# A minibinder at the strand and helices of an acyl-CoA thioesterase

The target was the tol-pal system-associated acyl-CoA thioesterase from Aestuariivirga: MTYALRVFYEDTDFSGYVYHANYLKYCERARSDYLRVKGVDQTALFDGEDRTAFVVRRMDCNFLSPARFNDELTVETDFREMGGARFELFQTVKRGEQSLFTAAVTVVLIDGRGRPKRIPGDMARVLRG

The starting design was a minibinder of 63 residues: SIRLIRISRYGDILVFAFQDEDGDYANTLIRGDIAVTLRRTGASEEAADVTEKQVQDLLDVLR

Co-folded model of the target and the binder:
């Protein structure tokens, strides 16, 4: 699944390149969009009685090449693997065909006490695709 | 093999600076149950290292 964006000056530092934390923000937008397109209503999860939410537990990042102001980027989000309370994604930030940044991401469903909660079977099915 | 270079602490955040098996420098940031590993392929040890501000900014993104 692909999420598109353009780099604005607010995303860059004094070097003229995207500040490295902003790649993680791009990936967060793409994950949120991935869930929304799959039909997962994160607002309903959080507003429910259990106050569940998806949170990132692990993110393994590679900074390969810099992005600059006005670059048009895509974030590709690929599903890798499903567990009981977690799933694994691989995200790639690209400029055209060039990969600029990659992240292996572990996402966990937690309850209002912060404890892992099993992903419901119907939701797990749509996340797998 | 992996070569540990330094361990730093910024409040509740632990940062491991190391050289991975490919010779690239990396930092792993840990706060509670959250772990983030950062690599900059081809960077020097100094260029790959993270500042306290960068560490705080990175972990603040993850919620």
């Amino acid at each position: 699944m692909t999420y598109a964006l353009r780099v604005f000056y607010e995303d860059t530092d004094f070097s003229g390149y995207v500040y490295h934390a902003n790649y993680l923000k791009y990936c967060e937008r793409a994950r949120s969009d991935y869930l929304r397109v799959k039909g997962v209503d994160q607002t309903a999860l959080f507003d429910g009685e259990d106050r569940t939410a998806f949170v990132v537990r692990r993110m393994d990042c590679n900074f390969l090449s810099p992005a600059r102001f006005n670059d048009e980027l895509t974030v590709e989000t690929d599903f890798r693997e499903m567990g009981g309370a977690r799933f694994e994604l691989f995200q790639t930030v690209k400029r055209g065909e060039q990969s600029l940044f990659t992240a292996a991401v572990t996402v966990v469903l937690i309850d209002g006490r912060g404890r892992p909660k099993r992903i419901p079977g119907d939701m797990a099915r749509v996340l797998r695709g | 093999s992996i070569r540990l270079i330094r361990i730093s602490r910024y409040g509740d955040i632990l940062v491991f600076a190391f050289q991975d098996e490919d010779g690239d420098y990396a930092n792993t940031l840990i706060r509670g149950d959250i772990a983030v590993t950062l690599r900059r392929t081809g960077a020097s040890e100094e260029a790959a290292d993270v500042t306290e501000k960068q560490v705080q900014d990175l972990l603040d993104v993850l919620r």

The site had two parts. A target strand running from Val56 to Phe63 paired with the binder's fourth strand through backbone hydrogen bonds, made by binder Ala35, Thr37, Arg39 and the adjoining loop residue Thr41. Alongside it, the binder's helix rested on a largely helical patch formed by target Tyr19, His20, Ala21, Leu24 and Lys25.

All structures and binding outcomes described here were predicted by computation, not measured. Each variant carried one substitution and was compared with the baseline, the best design up to that point.

## The helix and the start of the paired strand

D57Q replaced an aspartate in the binder's helix that lay against target Tyr19 and hydrogen-bonded to it. Introduced into this binder, it was a predicted setback for binding and was not kept. The glutamine only grazed target Ala21, and binder Gln54 also lost touch with Tyr19, although binder Arg40 reached target His20. Losing the hold on the tyrosine probably cost more than the new contact returned.

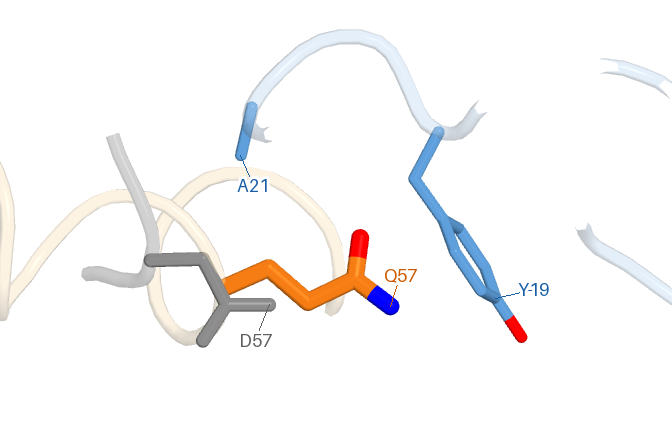
D57Q beside target Tyr19 and Ala21, with the old side chain in gray, the new one in orange and target residues in blue. Only one of the repeated predictions is pictured each time, with dashes for its possible hydrogen bonds; only those that persist from model to model count as bonds in the text.

A35V enlarged a binder strand residue whose backbone was hydrogen-bonded to target Arg57 and Met59. The variant showed about the same predicted affinity, so alanine stayed. Valine made the same bonds and added no packing, which suggested that its extra methyl groups found little to engage.

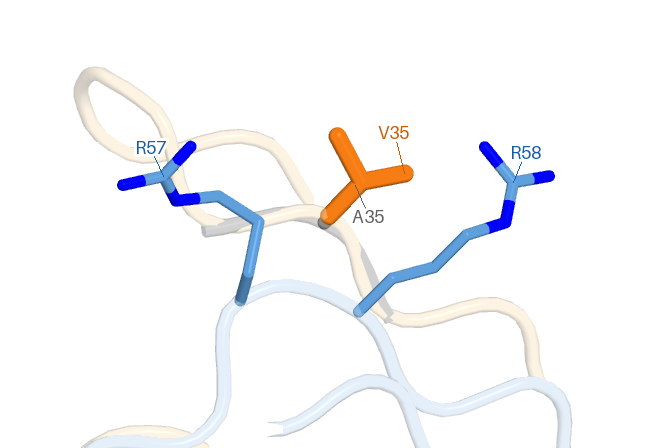
A35V with target Arg57 and Arg58.

V61S put a small polar residue in place of a binder helix valine that rested on target Leu24 and Lys25. Grafting it onto the baseline left the modelled grip essentially unchanged, and it was not adopted. Serine touched the same pair, while binder Leu62 gained contact with target Met59. The position did not appear to require a hydrophobic side chain.

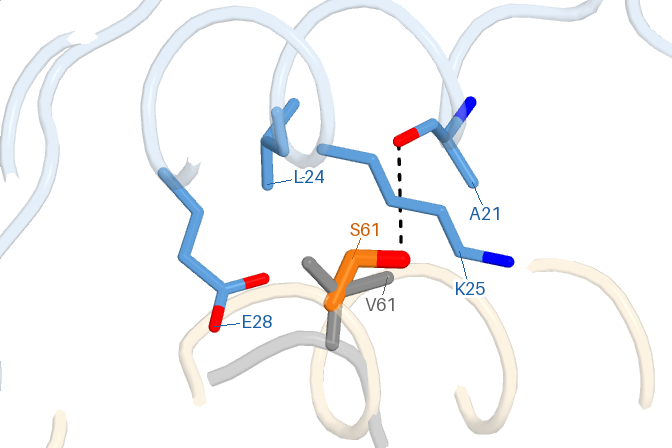
V61S among target Ala21, Leu24, Lys25 and Glu28.

I34D placed a carboxylate on the binder's strand, where isoleucine had only brushed target Val56 and Arg57. It was a severe setback for predicted binding and was discarded. No reliable bound arrangement emerged. The isoleucine's sparse contacts did not explain so large an effect, though a charge here may have been costly to shield from water or may have unsettled the binder's own strand.

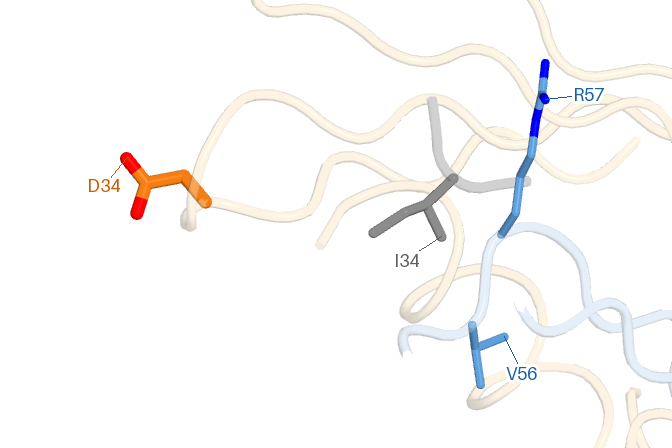
I34D laid onto the baseline's pose, near target Val56 and Arg57.

V61Q offered a longer polar side chain where binder Val61 met target Leu24 and Lys25. Predicted affinity was on a par with the baseline, which kept its valine. Glutamine lay against target Ala21 and Leu24, and binder Arg40 picked up target His20. Together with the serine variant, this pointed to a tolerant, perhaps partly exposed position.

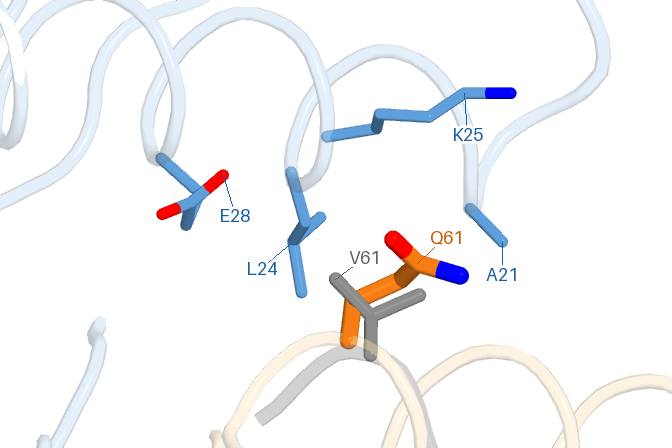
V61Q with target Ala21, Leu24, Lys25 and Glu28.

L58W brought a bulky indole to the binder's helix, where leucine had nestled against target His20, Ala21 and Leu24. The computed grip hardly changed, and the substitution was left behind. Tryptophan kept His20 and Ala21 but not Leu24. Binder Arg40 also parted from target Phe63, and binder Gln54 from target Tyr19, so any benefit of the larger surface may have been offset nearby.

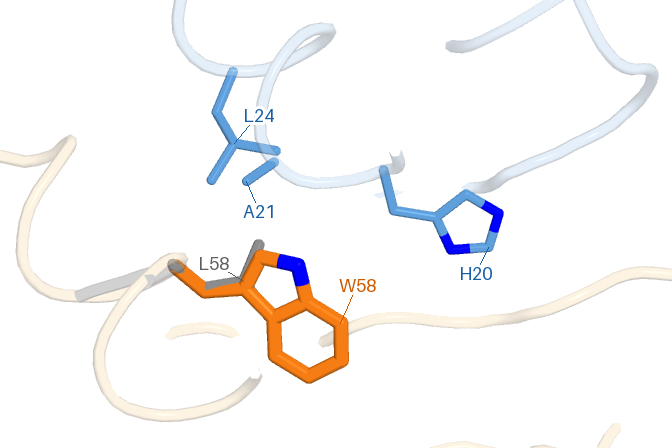
L58W beside target His20, Ala21 and Leu24.

## The paired strand and its adjoining loop

T41I changed the binder loop residue whose backbone was hydrogen-bonded to target Phe63. Introduced into this binder, it was a predicted improvement for binding and became part of the baseline. Isoleucine preserved that bond and settled against target Asn62 and Leu64, while binder Leu62 gained target Met59. Like threonine, isoleucine branches at the beta carbon and suits an extended backbone, so it probably added nonpolar contact without disturbing the pairing.

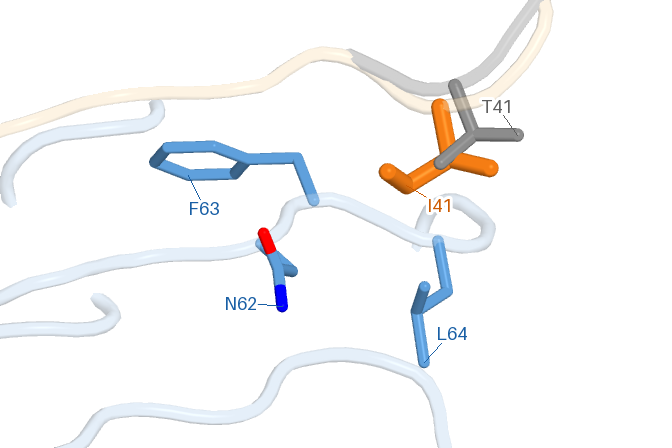
T41I with target Asn62, Phe63 and Leu64.

A35E put a long acidic side chain on the binder residue whose backbone paired with target Arg57 and Met59. The variant suffered a large loss of predicted affinity and was dropped. It could not be placed on the target with confidence, despite the arginines on the target strand. Since valine had been tolerated, glutamate's charge or length was the likelier cause.

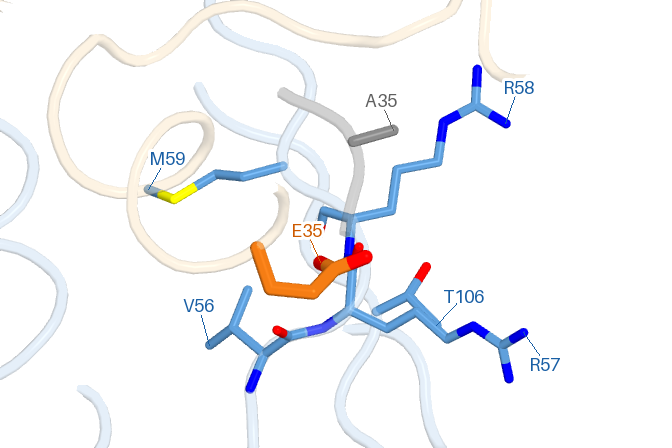
A35E laid onto the baseline's pose, with target Val56, Arg57, Arg58, Met59 and Thr106.

R40F exchanged a binder strand arginine, which leaned on target Phe63, for an aromatic residue. Grafting it onto the baseline improved the modelled grip, and it was carried forward with T41I. The ring touched both His20 and Phe63 of the target. Meanwhile binder Gln54 and Leu58 lost contact with that histidine, and binder Ile41 with target Asn62. A flat, uncharged ring bridging two aromatic side chains plausibly outweighed those losses by tying the two parts of the site together.

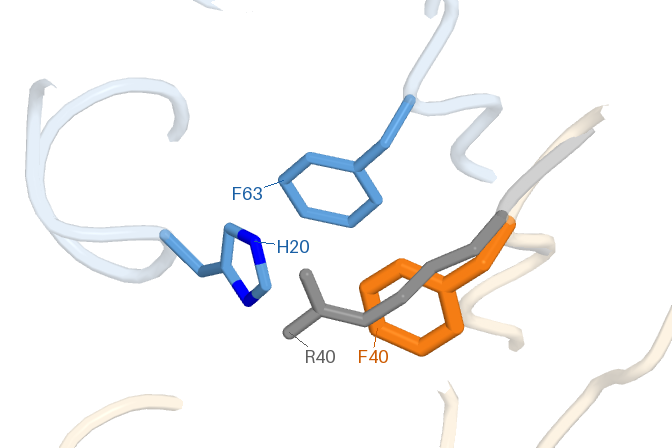
R40F with target His20 and Phe63.

R39L altered the neighboring binder arginine, which paired through its backbone with target Cys61 and Phe63 and, in this baseline, both touched and hydrogen-bonded to target Asn62. It was a setback for predicted binding, and arginine stayed. Leucine retained the backbone pairing and the packing but not the bond to Asn62. That polar interaction, which a hydrocarbon side chain cannot supply, probably made the difference.

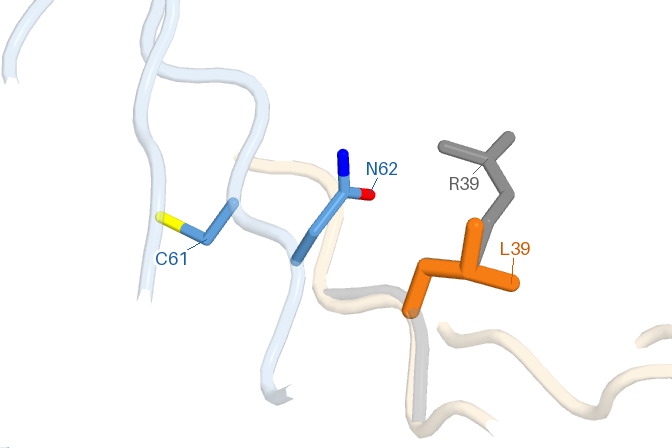
R39L beside target Cys61 and Asn62.

V36M lengthened a binder strand side chain that sat against target Met59. The variant was roughly level in predicted affinity and was not retained. Methionine reached target Leu24 instead, apparently trading one hydrophobic contact for another of similar worth.

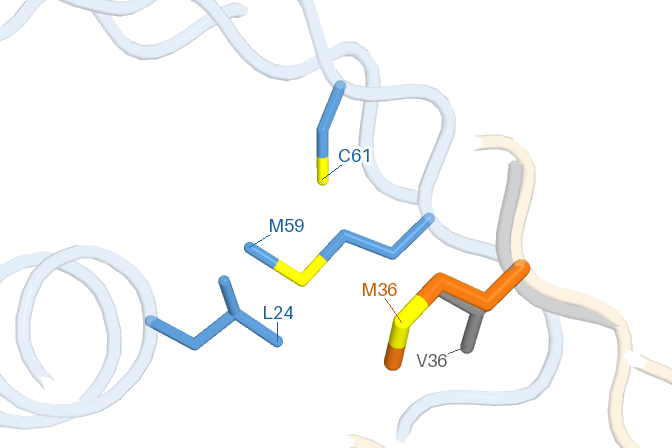
V36M among target Leu24, Met59 and Cys61.

## The helix and the binder's C-terminus

Q54I replaced a binder helix glutamine that lay against target Tyr19. Adding it to the baseline loosened the predicted grip, so glutamine remained. Isoleucine still touched the tyrosine, and the contacts therefore did not explain the loss. Its beta branch may have suited the helix less well than glutamine's flexible chain.

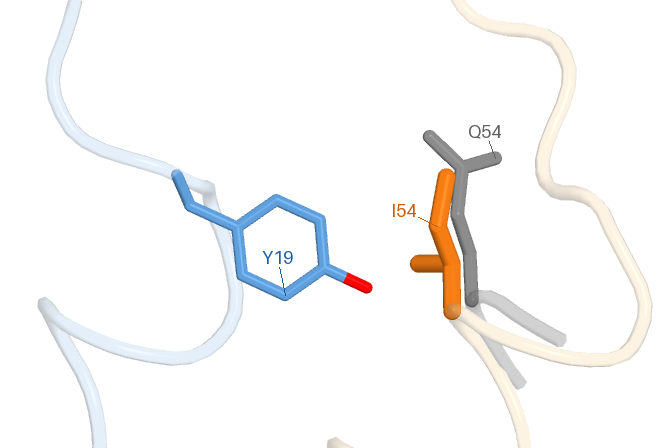
Q54I beside target Tyr19.

R63Y changed the binder's terminal residue, which was linked to target Arg31 by a backbone hydrogen bond. In this binder it was a neutral change for predicted binding and was not kept. Tyrosine found no lasting contact with the target, suggesting that the bond at the chain's end had contributed little.

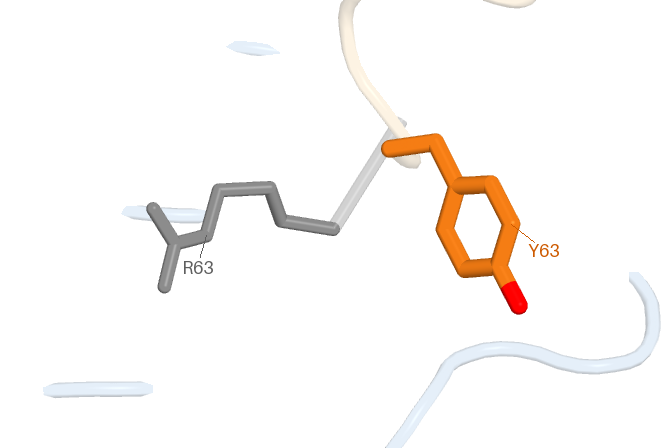
R63Y, with the old binder laid onto the new pose and no target residue near enough to be drawn.

## Side chains facing the target strand

D33Y removed a binder loop aspartate that rested on target Arg57 and formed a salt bridge with it. Predicted affinity stayed about level, and the baseline stood. Tyrosine gave up the salt bridge but still lay against the arginine. Aromatic rings can associate favorably with a guanidinium group, which may have made up for the missing charge pair.

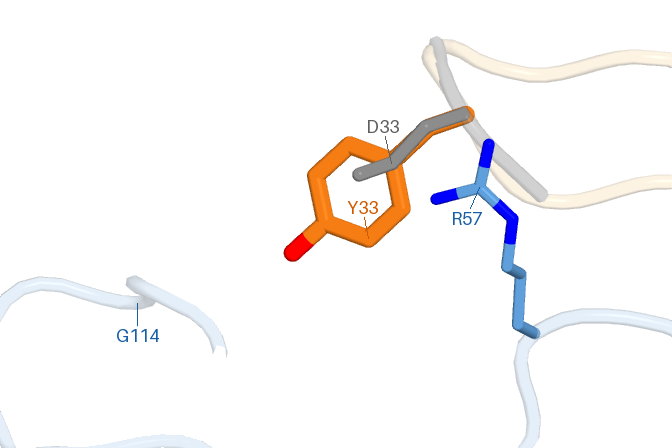
D33Y with target Arg57 and Gly114.

I34V trimmed a carbon from the binder isoleucine that skimmed target Val56 and Arg57. Grafted onto the baseline, it left the expected grip much as it was and was not adopted. Valine made the same glancing contacts. Set beside the aspartate variant, this implied that a nonpolar, beta-branched character mattered more here than exact size.

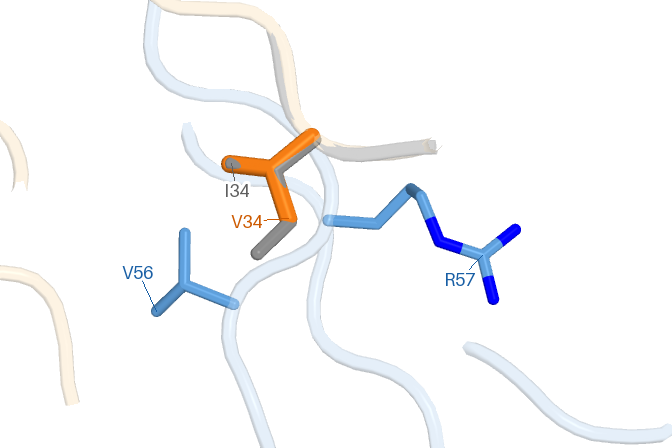
I34V near target Val56 and Arg57.

L38F put a ring in place of the binder strand leucine that fitted against target Cys61 and Phe63. It was a predicted setback for binding, and leucine stayed. Phenylalanine touched the same residues, and binder Ile41 regained target Asn62, so no missing contact accounted for the result. The larger, more rigid side chain may simply have fitted the space less well.

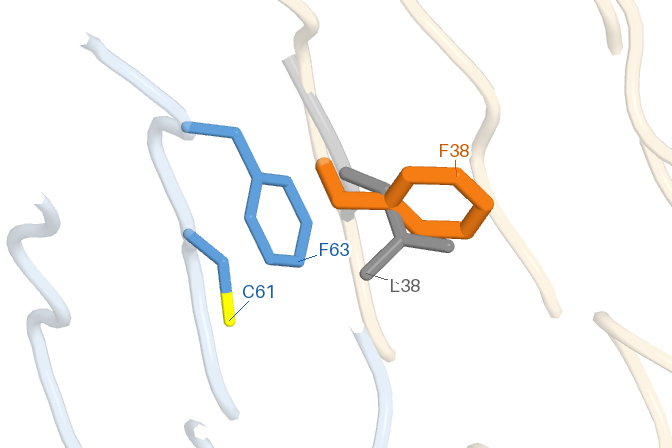
L38F beside target Cys61 and Phe63.

D33L set an aliphatic side chain where binder Asp33 had its salt bridge and packing with target Arg57. The variant lost heavily in predicted affinity and was set aside. No dependable model of the complex was obtained. Loss of charge alone was an unlikely cause, because tyrosine had been tolerated. Leucine, with neither a carboxylate nor a ring, perhaps offered the arginine too little or suited the loop poorly.

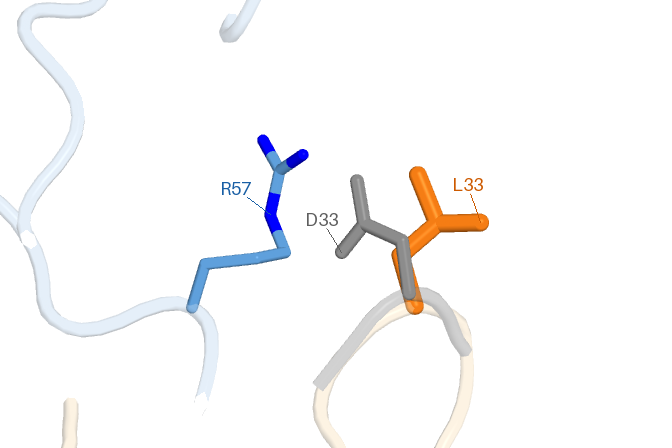
D33L laid onto the baseline's pose, beside target Arg57.

## The nonpolar faces of helix and strand

L58I moved the branch point of a binder helix side chain that, in this baseline, touched target Ala21 and Leu24. Grafting it on improved the predicted grip, and it joined T41I and R40F in the baseline. Isoleucine met the same residues, so the contacts alone did not explain the gain. As tryptophan had brought no benefit in an earlier baseline, a closer match of shape seemed more important than bulk.

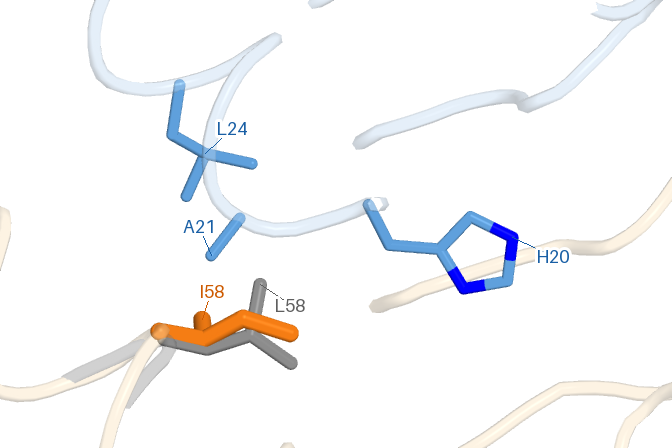
L58I with target His20, Ala21 and Leu24.

L38K introduced a positive charge where binder Leu38 lay against target Cys61 and Phe63. It was a major setback for predicted binding and was rejected. Lysine kept contact with Phe63 but lost Cys61. Its ammonium group probably paid heavily for leaving water to enter nonpolar surroundings, which would explain why it fared worse than phenylalanine.

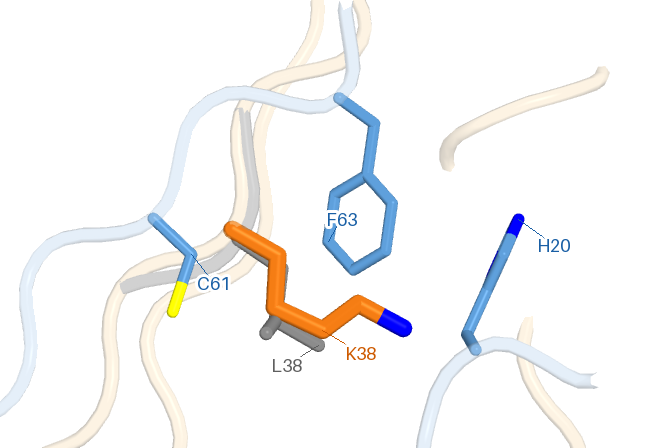
L38K among target His20, Cys61 and Phe63.

## The assembled interface

The best design overall combined R40F, T41I and L58I: SIRLIRISRYGDILVFAFQDEDGDYANTLIRGDIAVTLRFIGASEEAADVTEKQVQDILDVLR

It was predicted to bind far better than the starting design, and its interface was modelled with confidence.

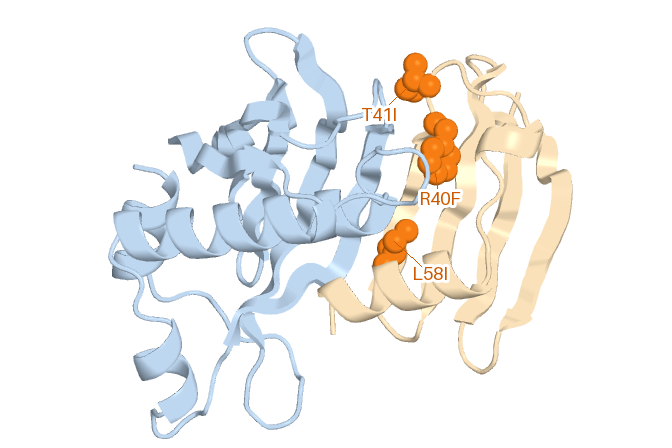
The whole final complex, with the target in pale blue, the binder in pale orange and the side chains changed by R40F, T41I and L58I as orange spheres.

The predictions favored a binder that paired its backbone with target Arg57, Met59, Cys61 and Phe63, using binder positions 35, 37, 39 and 41, and surrounded that pairing with well-fitted nonpolar side chains. They preferred leucine at binder position 38 against target Cys61 and Phe63, phenylalanine at 40 against target His20 and Phe63, isoleucine at 41 against target Asn62 and Leu64, and isoleucine at 58 against target Ala21 and Leu24.

Polar residues also had a place. The predictions favored binder Arg39 beside target Asn62, and Gln54 and Asp57 in the binder's helix, although each was compared with only one alternative and the latter two were not among the final design's contacts. Binder position 33 accepted aspartate or tyrosine next to target Arg57, while positions 36, 61 and 63 tolerated the substitutions tried.

The changes most clearly to avoid, on these predictions, were an acidic residue at binder position 34 or 35, lysine at 38 and leucine at 33. At binder positions 34, 35 and 38, the modelled interface was best served by uncharged aliphatic side chains of small to moderate size.